An arginine sits in a surface loop of alpha-D-glucose-1-phosphate phosphatase YihX from Streptomycetaceae, among acidic side chains, a histidine and a hydrophobic patch. This site is the target of a 63-residue minibinder. All structures here are computer models, and all effects on binding are predicted from them rather than measured.

Target: MLIVFDLMDTLLTDPFLRAHEAACGLTFVEFEAVRPDGVYHRLERGEITEDDYWRSLVDSGLNWDVEEFHRVRREGYAWIDGMRDLVSDCTVANTVVIGSNYADWIDEVVRDHLHGLDVDVFASCRLGVRKPSPRFFELVADATDTPLREMLLVDDKRVNTEAMAALGGIGVHFTDGTDARQALRKAGVAGV

Starting binder: MDKILKFLLDLYKKGDDEMKKIIMIVFAIVVGVASGKDIKDIKLPKNMEERFEDAEKYFNQKQ

Backbone model:
Amino acid sequence: MLIVFDLMDTLLTDPFLRAHEAACGLTFVEFEAVRPDGVYHRLERGEITEDDYWRSLVDSGLNWDVEEFHRVRREGYAWIDGMRDLVSDCTVANTVVIGSNYADWIDEVVRDHLHGLDVDVFASCRLGVRKPSPRFFELVADATDTPLREMLLVDDKRVNTEAMAALGGIGVHFTDGTDARQALRKAGVAGV
Amino acid sequence: MDKILKFLLDLYKKGDDEMKKIIMIVFAIVVGVASGKDIKDIKLPKNMEERFEDAEKYFNQKQ
């Protein structure tokens, strides 16, 4: 069985809000009122560069401190309780990969926080598509030589787990590490 | 403010596709007004997925 783990808010805490607030000096609510529409998703699909994203924010009228964004972002990643152990246990008897909607700084995150785990990483910014697009899961299936029906996704977003299920796989909606381990055990995942 | 936005997010999770569109329009108006914009100057989002994801992150991290 191929086990696909989402990264942000499933394995690691997501510094998205705090990093954006820190970079512009606005609350998240204030940021949302002025932010350019859809541009972050284009960054996550690899359609634009990080510099293009920063430029779009400045062009929309924001002051933007890129160094502060990254400082706060780097400080904000922490393993969610029980999830490093769960991923490690899954790798013993299963193929385990990361399937993430994320920008290209994901390589740094994986190096710094997932070292020592036997996982390959599939990021939207490299694949050119985001979850819940079926194409995301099809690309992962092809790259791992795994049928969609033999894939299990653990993800904190219902739209993603529902998309996996609609393709014939198993979707596990993530809430916490205890429930996640129990759900994988009930699904027949070896070694949990 | 946070109470209104949380109420809208909770409705969004329960709603069908048409209700989700309406709720995100209301969400955008509430956010814009809270930020000091006149209603006539509020641009309604076209990327509902992005706005829903941002709202979800906001309320998950406020817990």

Mutations are always in the binder. Each trial is compared with the reference, the best design so far, which is initially the starting binder.

## Trial 1: L5M

Q: L5, in the first helix, grazes target V29. Is my colleague right that L5M is predicted to bind more poorly?

A: No, predicted binding is comparable, and the reference stays. M5 makes no steady contact, but there was probably little to lose.

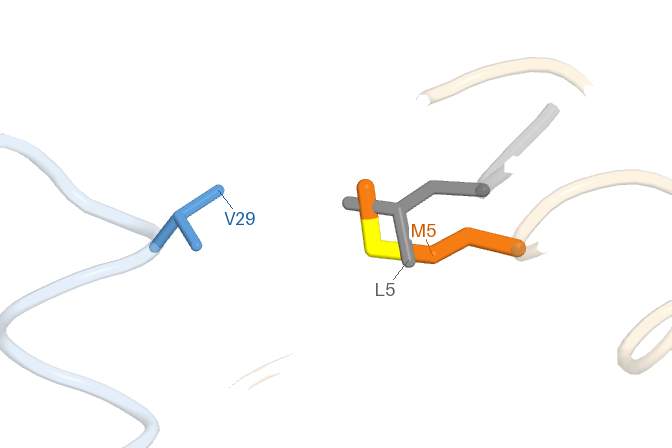
L5M beside target V29, with the old side chain gray, the new one orange and target residues blue. Here and below, any dashes link polar atoms that lie close in one sampled model; a bond that most other predictions lack is treated as absent in the text.

## Trial 2: R51Y

Q: R51, in the third helix, forms salt bridges with target E32 and D37, hydrogen-bonds to the E32 backbone and rests against R35. Does R51Y improve predicted binding?

A: No, it worsens it, and the model cannot place the binder reliably. Tyrosine lacks the positive charge that presumably suits these two carboxylates.

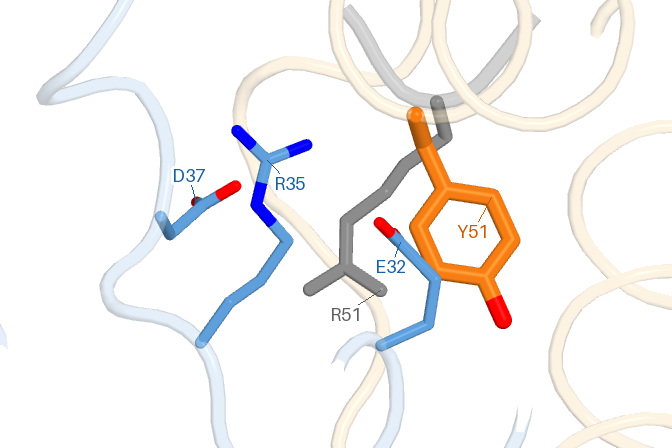
R51Y with target E32, R35 and D37.

## Trial 3: E53R

Q: E53, in the third helix, pairs with target R130, hydrogen-bonds to H41, touches K157 and lies near E44. Does E53R retain, exceed or fall short of the reference's predicted binding?

A: It falls far short, with no dependable pose. Facing target R130 and K157 with a positive charge likely costs more than pairing with E44 could repay.

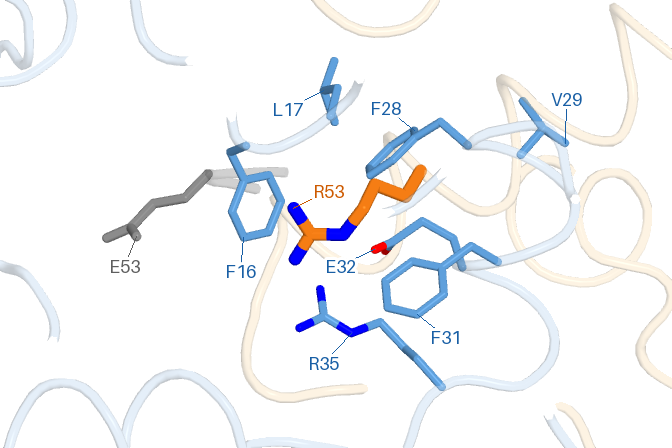
E53R laid onto the earlier pose, with target F16, F28, E32 and R35.

## Trial 4: E50K+R51H

Q: E50, in the third helix, forms a salt bridge with target R35 and hydrogen-bonds to the backbone of G38, Y40 and H41. R51 pairs with target E32 and D37. Would E50K+R51H tighten or loosen the modelled grip?

A: Loosen it greatly, leaving the placement uncertain. Both mutations remove a complementary charge, and their shares of the loss cannot be separated.

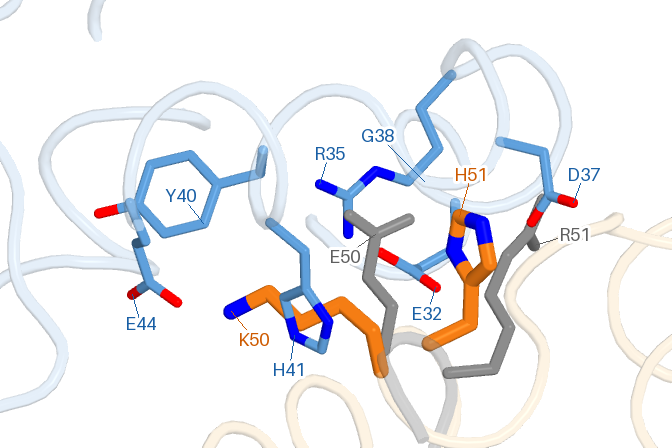
E50K+R51H laid onto the earlier pose, with target E32, R35, D37 and H41.

## Trial 5: G32D+E50R

Q: G32, in the second helix, brushes target A33, while E50 holds the target's R35 loop. My colleague expects G32D+E50R to bind more poorly. Does the prediction agree?

A: Yes, by a wide margin, and no trustworthy pose emerges. Arginine cannot accept hydrogen bonds as a carboxylate does and may repel target R35, though G32D could also contribute.

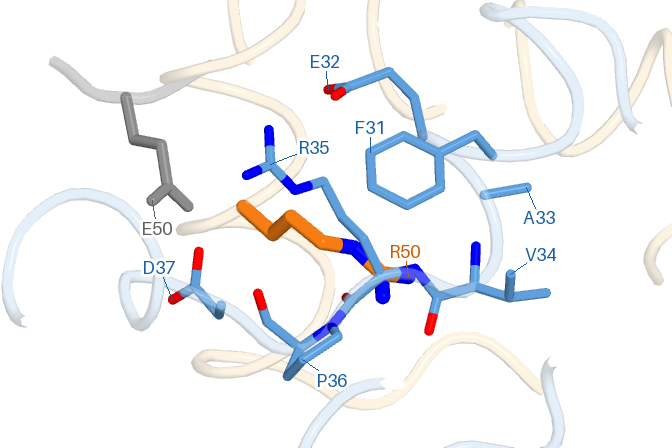
E50R laid onto the earlier pose, with target E32, R35 and D37.

## Trial 6: K37R

Q: K37, in a binder loop, rests on target A33. Does K37R improve computed binding?

A: No, it is roughly neutral and is not kept. R37 only skims target A33 and V34, so these two long, positive side chains seem interchangeable here.

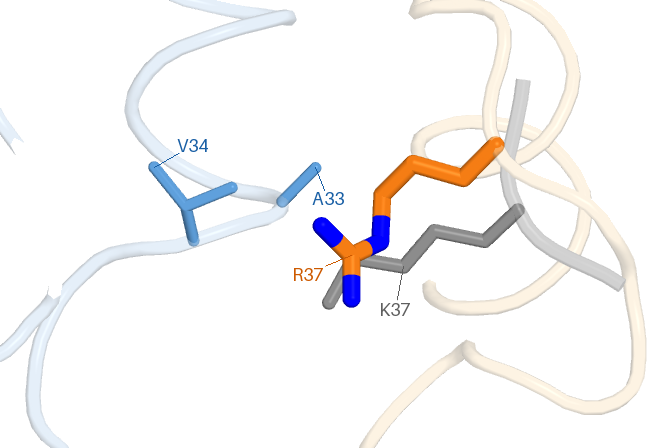
K37R with target A33 and V34.

## Trial 7: V31K+K46Q

Q: V31, in the second helix, nestles against target V29, E32 and A33. Loop residue K46 bonds through its backbone to target D37. How does V31K+K46Q compare with the reference?

A: It is predicted to fall short, and its pose is unreliable. Lysine may fit poorly into valine's largely nonpolar contact, but neither mutation is tested alone.

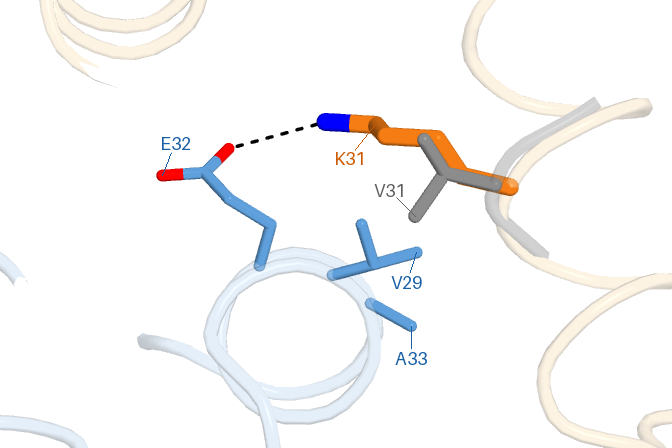
V31K with target V29, E32 and A33.

## Trial 8: E53D+E56M

Q: E53 links target H41 and R130, and E56, on the same helix, barely reaches target K157. Would E53D+E56M tighten or loosen the predicted hold?

A: Loosen it, with no clear placement. Aspartate keeps the charge but may be too short for those partners, and E56M may matter too.

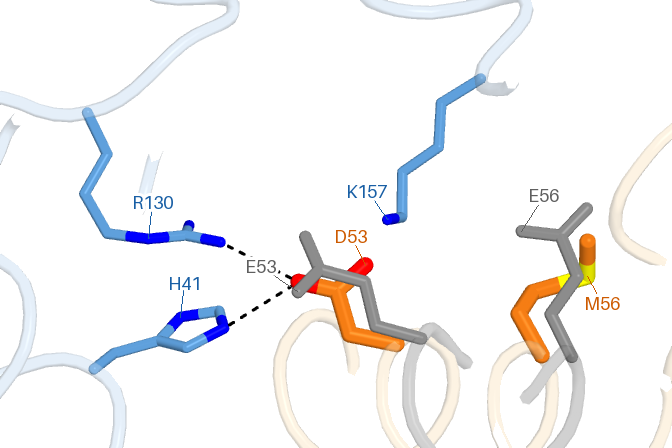
E53D+E56M with target H41, R130 and K157.

## Trial 9: E56A

Q: E56 has only its faint contact with target K157. Is E56A predicted to bind more poorly, as my colleague thinks?

A: Yes, and the pose becomes uncertain. So light a contact does not explain the loss, although attraction to target K157 at a distance is possible.

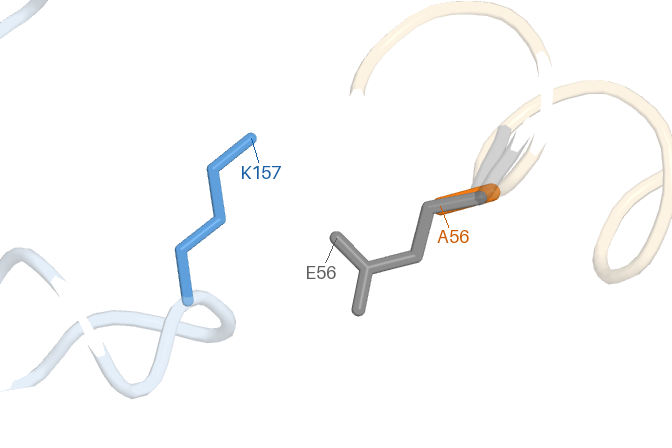
E56A with target K157.

## Trial 10: N47G+E50Q

Q: Loop residue N47 touches target G38 and bonds through its backbone to D37, while E50 pairs with target R35. Does N47G+E50Q improve modelled binding?

A: No, it makes it worse, and the binder finds no settled position. Glutamine keeps glutamate's shape without its charge, and glycine may slacken the loop. Either could be responsible.

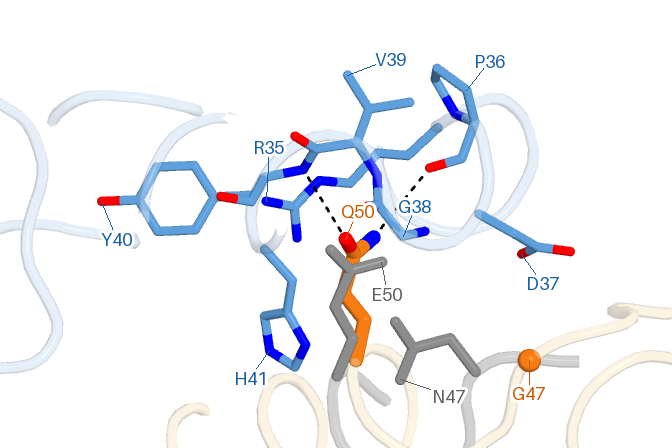
N47G+E50Q with target R35, D37, G38 and H41.

## Trial 11: K46M

Q: K46 makes a backbone hydrogen bond to target D37. Does K46M retain, exceed or fall short of the reference's computed binding?

A: It retains it, and the reference stays. M46 keeps the bond, which needs no particular side chain. Binder K37 and E50 add bonds to the backbone of target A33 and V39, respectively, without evident benefit.

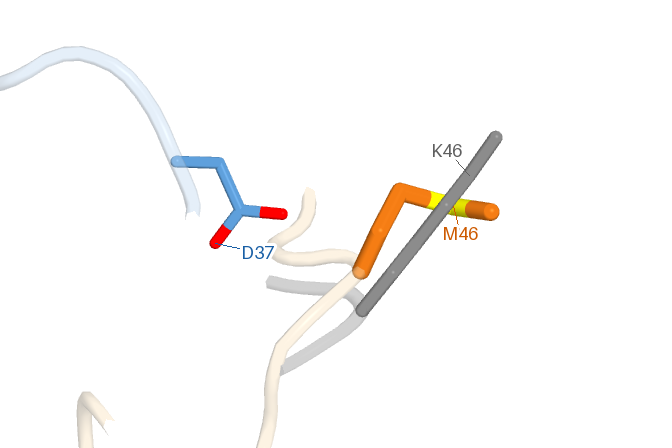
K46M with target D37.

## Trial 12: E53D+E56K

Q: E53 engages target H41 and R130, and E56 lies at the edge of target K157. Would E53D+E56K tighten or loosen the grip?

A: Loosen it, the prediction says, with the pose in doubt. K56 may repel target K157. Since losing E56 alone already hurts, E53D cannot be singled out.

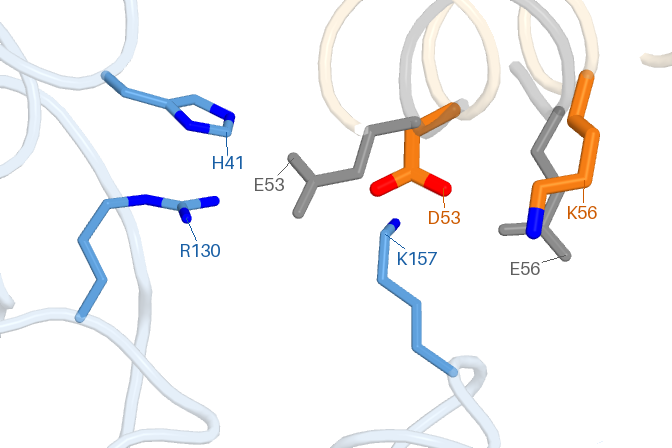
E53D+E56K with target H41, R130 and K157.

## Trial 13: E50L

Q: E50 bonds to target R35 and the backbone just beyond it. Is my colleague right to expect weaker binding from E50L?

A: Yes, predicted binding is far weaker, and no reliable pose is found. Leucine can form neither the salt bridge nor the side-chain hydrogen bonds, which suggests that this loop needs a polar partner.

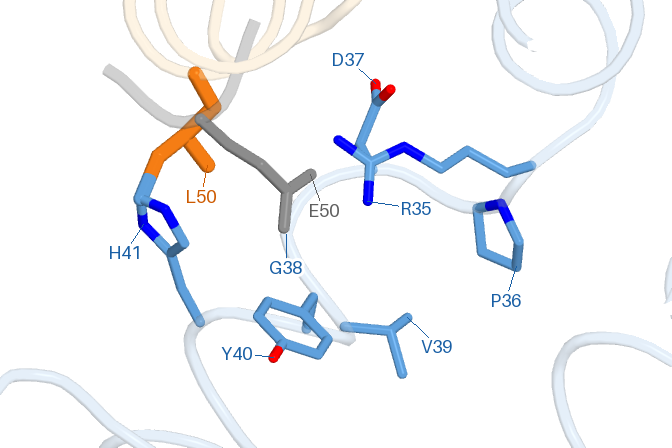
E50L with target R35, G38, Y40 and H41.

## Trial 14: I23A+E49D

Q: I23, in the second helix, has no steady target contact, and E49, in the third, leans on target H41. Does I23A+E49D improve predicted binding?

A: Yes, greatly, and it becomes the reference. A23 still makes no steady contact, and D49 only grazes target H41. Binder N47 gains a hydrogen bond to H41, K37 and E50 gain bonds to the target backbone, and D54 leaves target F28.

The shorter D49 may make room for N47, or A23 may adjust the helix packing. The credit belongs to the pair.

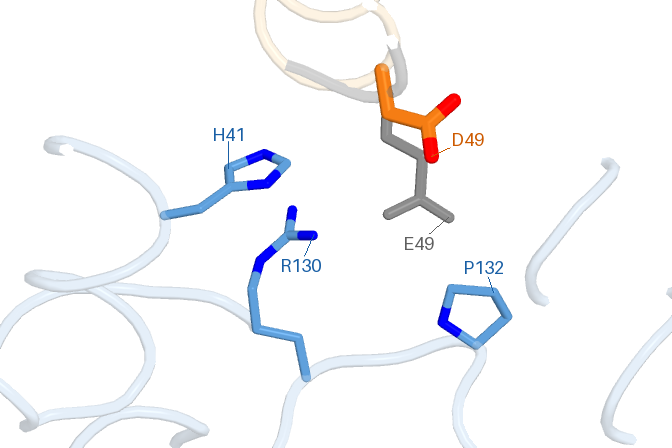
E49D with target H41, R130 and P132.

## Trial 15: A55V

Q: A55, in the third helix, lightly touches target F28. Does A55V retain, exceed or fall short of the new reference's predicted binding?

A: It far exceeds it and is carried forward. V55 still only brushes target F28, but binder M1, L5 and F27 now pack against target V29, F28 and E32, respectively. Binder K57 loses its salt bridge to target D14, and Q61 leaves target L17. The bulkier valine may shift the helices so that more nonpolar surface meets the target.

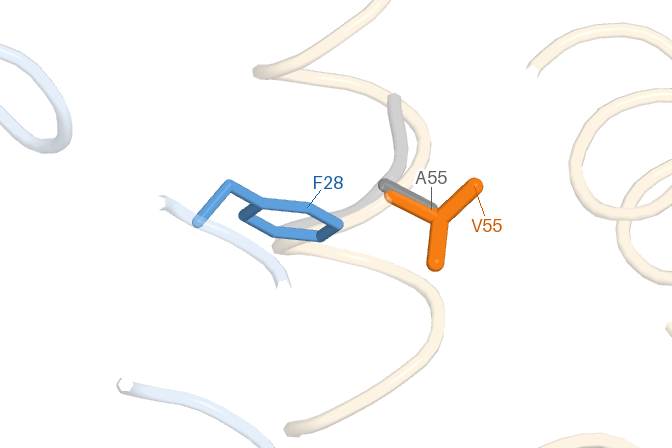
A55V with target F28.

## Trial 16: E50D

Q: E50 now pairs with target R35 and hydrogen-bonds to the backbone of G38, V39, Y40 and H41. Would E50D tighten or loosen the modelled grip?

A: Loosen it sharply. D50 keeps the salt bridge and the G38 bond but loses the other three, and binder M1, L5 and K46 lose contacts too. Charge alone appears insufficient: glutamate's extra methylene probably lets it reach along the target backbone.

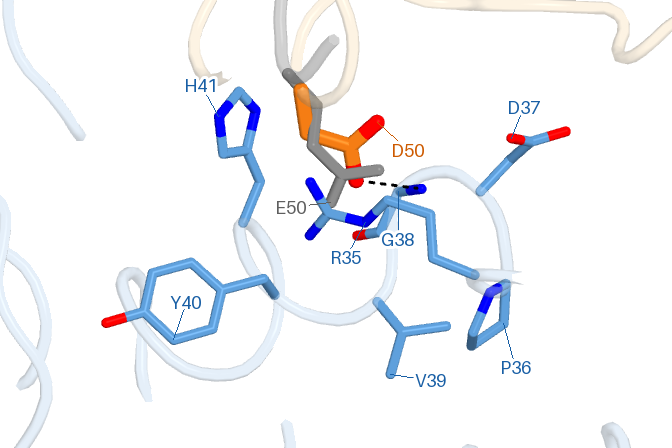
E50D with target R35, G38, V39, Y40 and H41.

## Trial 17: F27Y

Q: F27, in the second helix, lies against target E32. Is F27Y predicted to bind more poorly, as my colleague suspects?

A: No, it is comparable, and the reference stays. Y27 keeps the packing and adds a hydrogen bond to target E32, which may merely replace one with water.

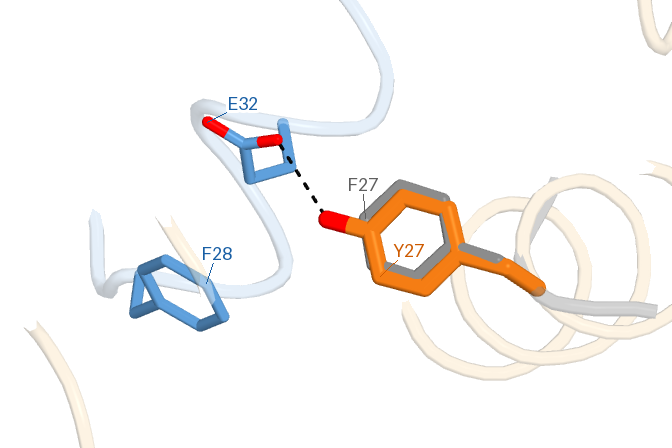
F27Y with target F28 and E32.

## What the target wants

The best design carries I23A+E49D+A55V. It is predicted to bind far better than the start, and its interface is modelled with confidence.

Final binder: MDKILKFLLDLYKKGDDEMKKIAMIVFAIVVGVASGKDIKDIKLPKNMDERFEDVEKYFNQKQ

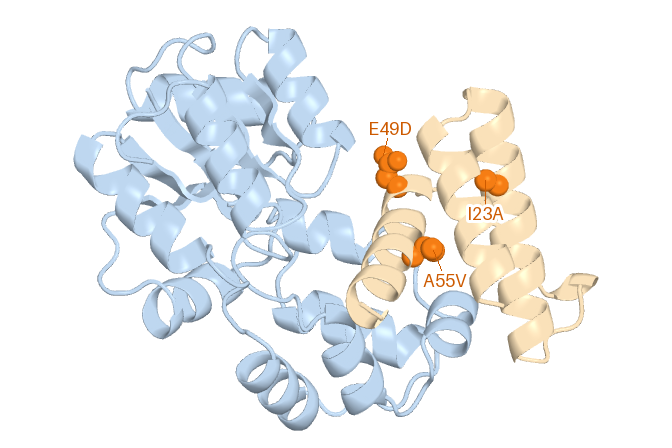
The final complex, with the target pale blue, the binder pale orange and the side chains that differ from the start as orange spheres.

The predictions favor glutamate at binder position 50, with both the charge for target R35 and the reach for the G38 to H41 backbone. They also favor R51 facing target E32, E53 facing H41 and R130, and keeping E56. Binder D54 pairs with target R35 as well, though it is untested.

Around target F28 and V29, the models favor nonpolar packing from binder M1, L5 and V31, with valine at 55. A23 and D49 are favored as a pair. Binder positions 27, 37 and 46 tolerate tyrosine, arginine and methionine, respectively, without gain.

The changes to avoid, by these predictions, are shortening E50 or removing its negative charge, reversing the charge of E53, and giving up the positive charge of R51.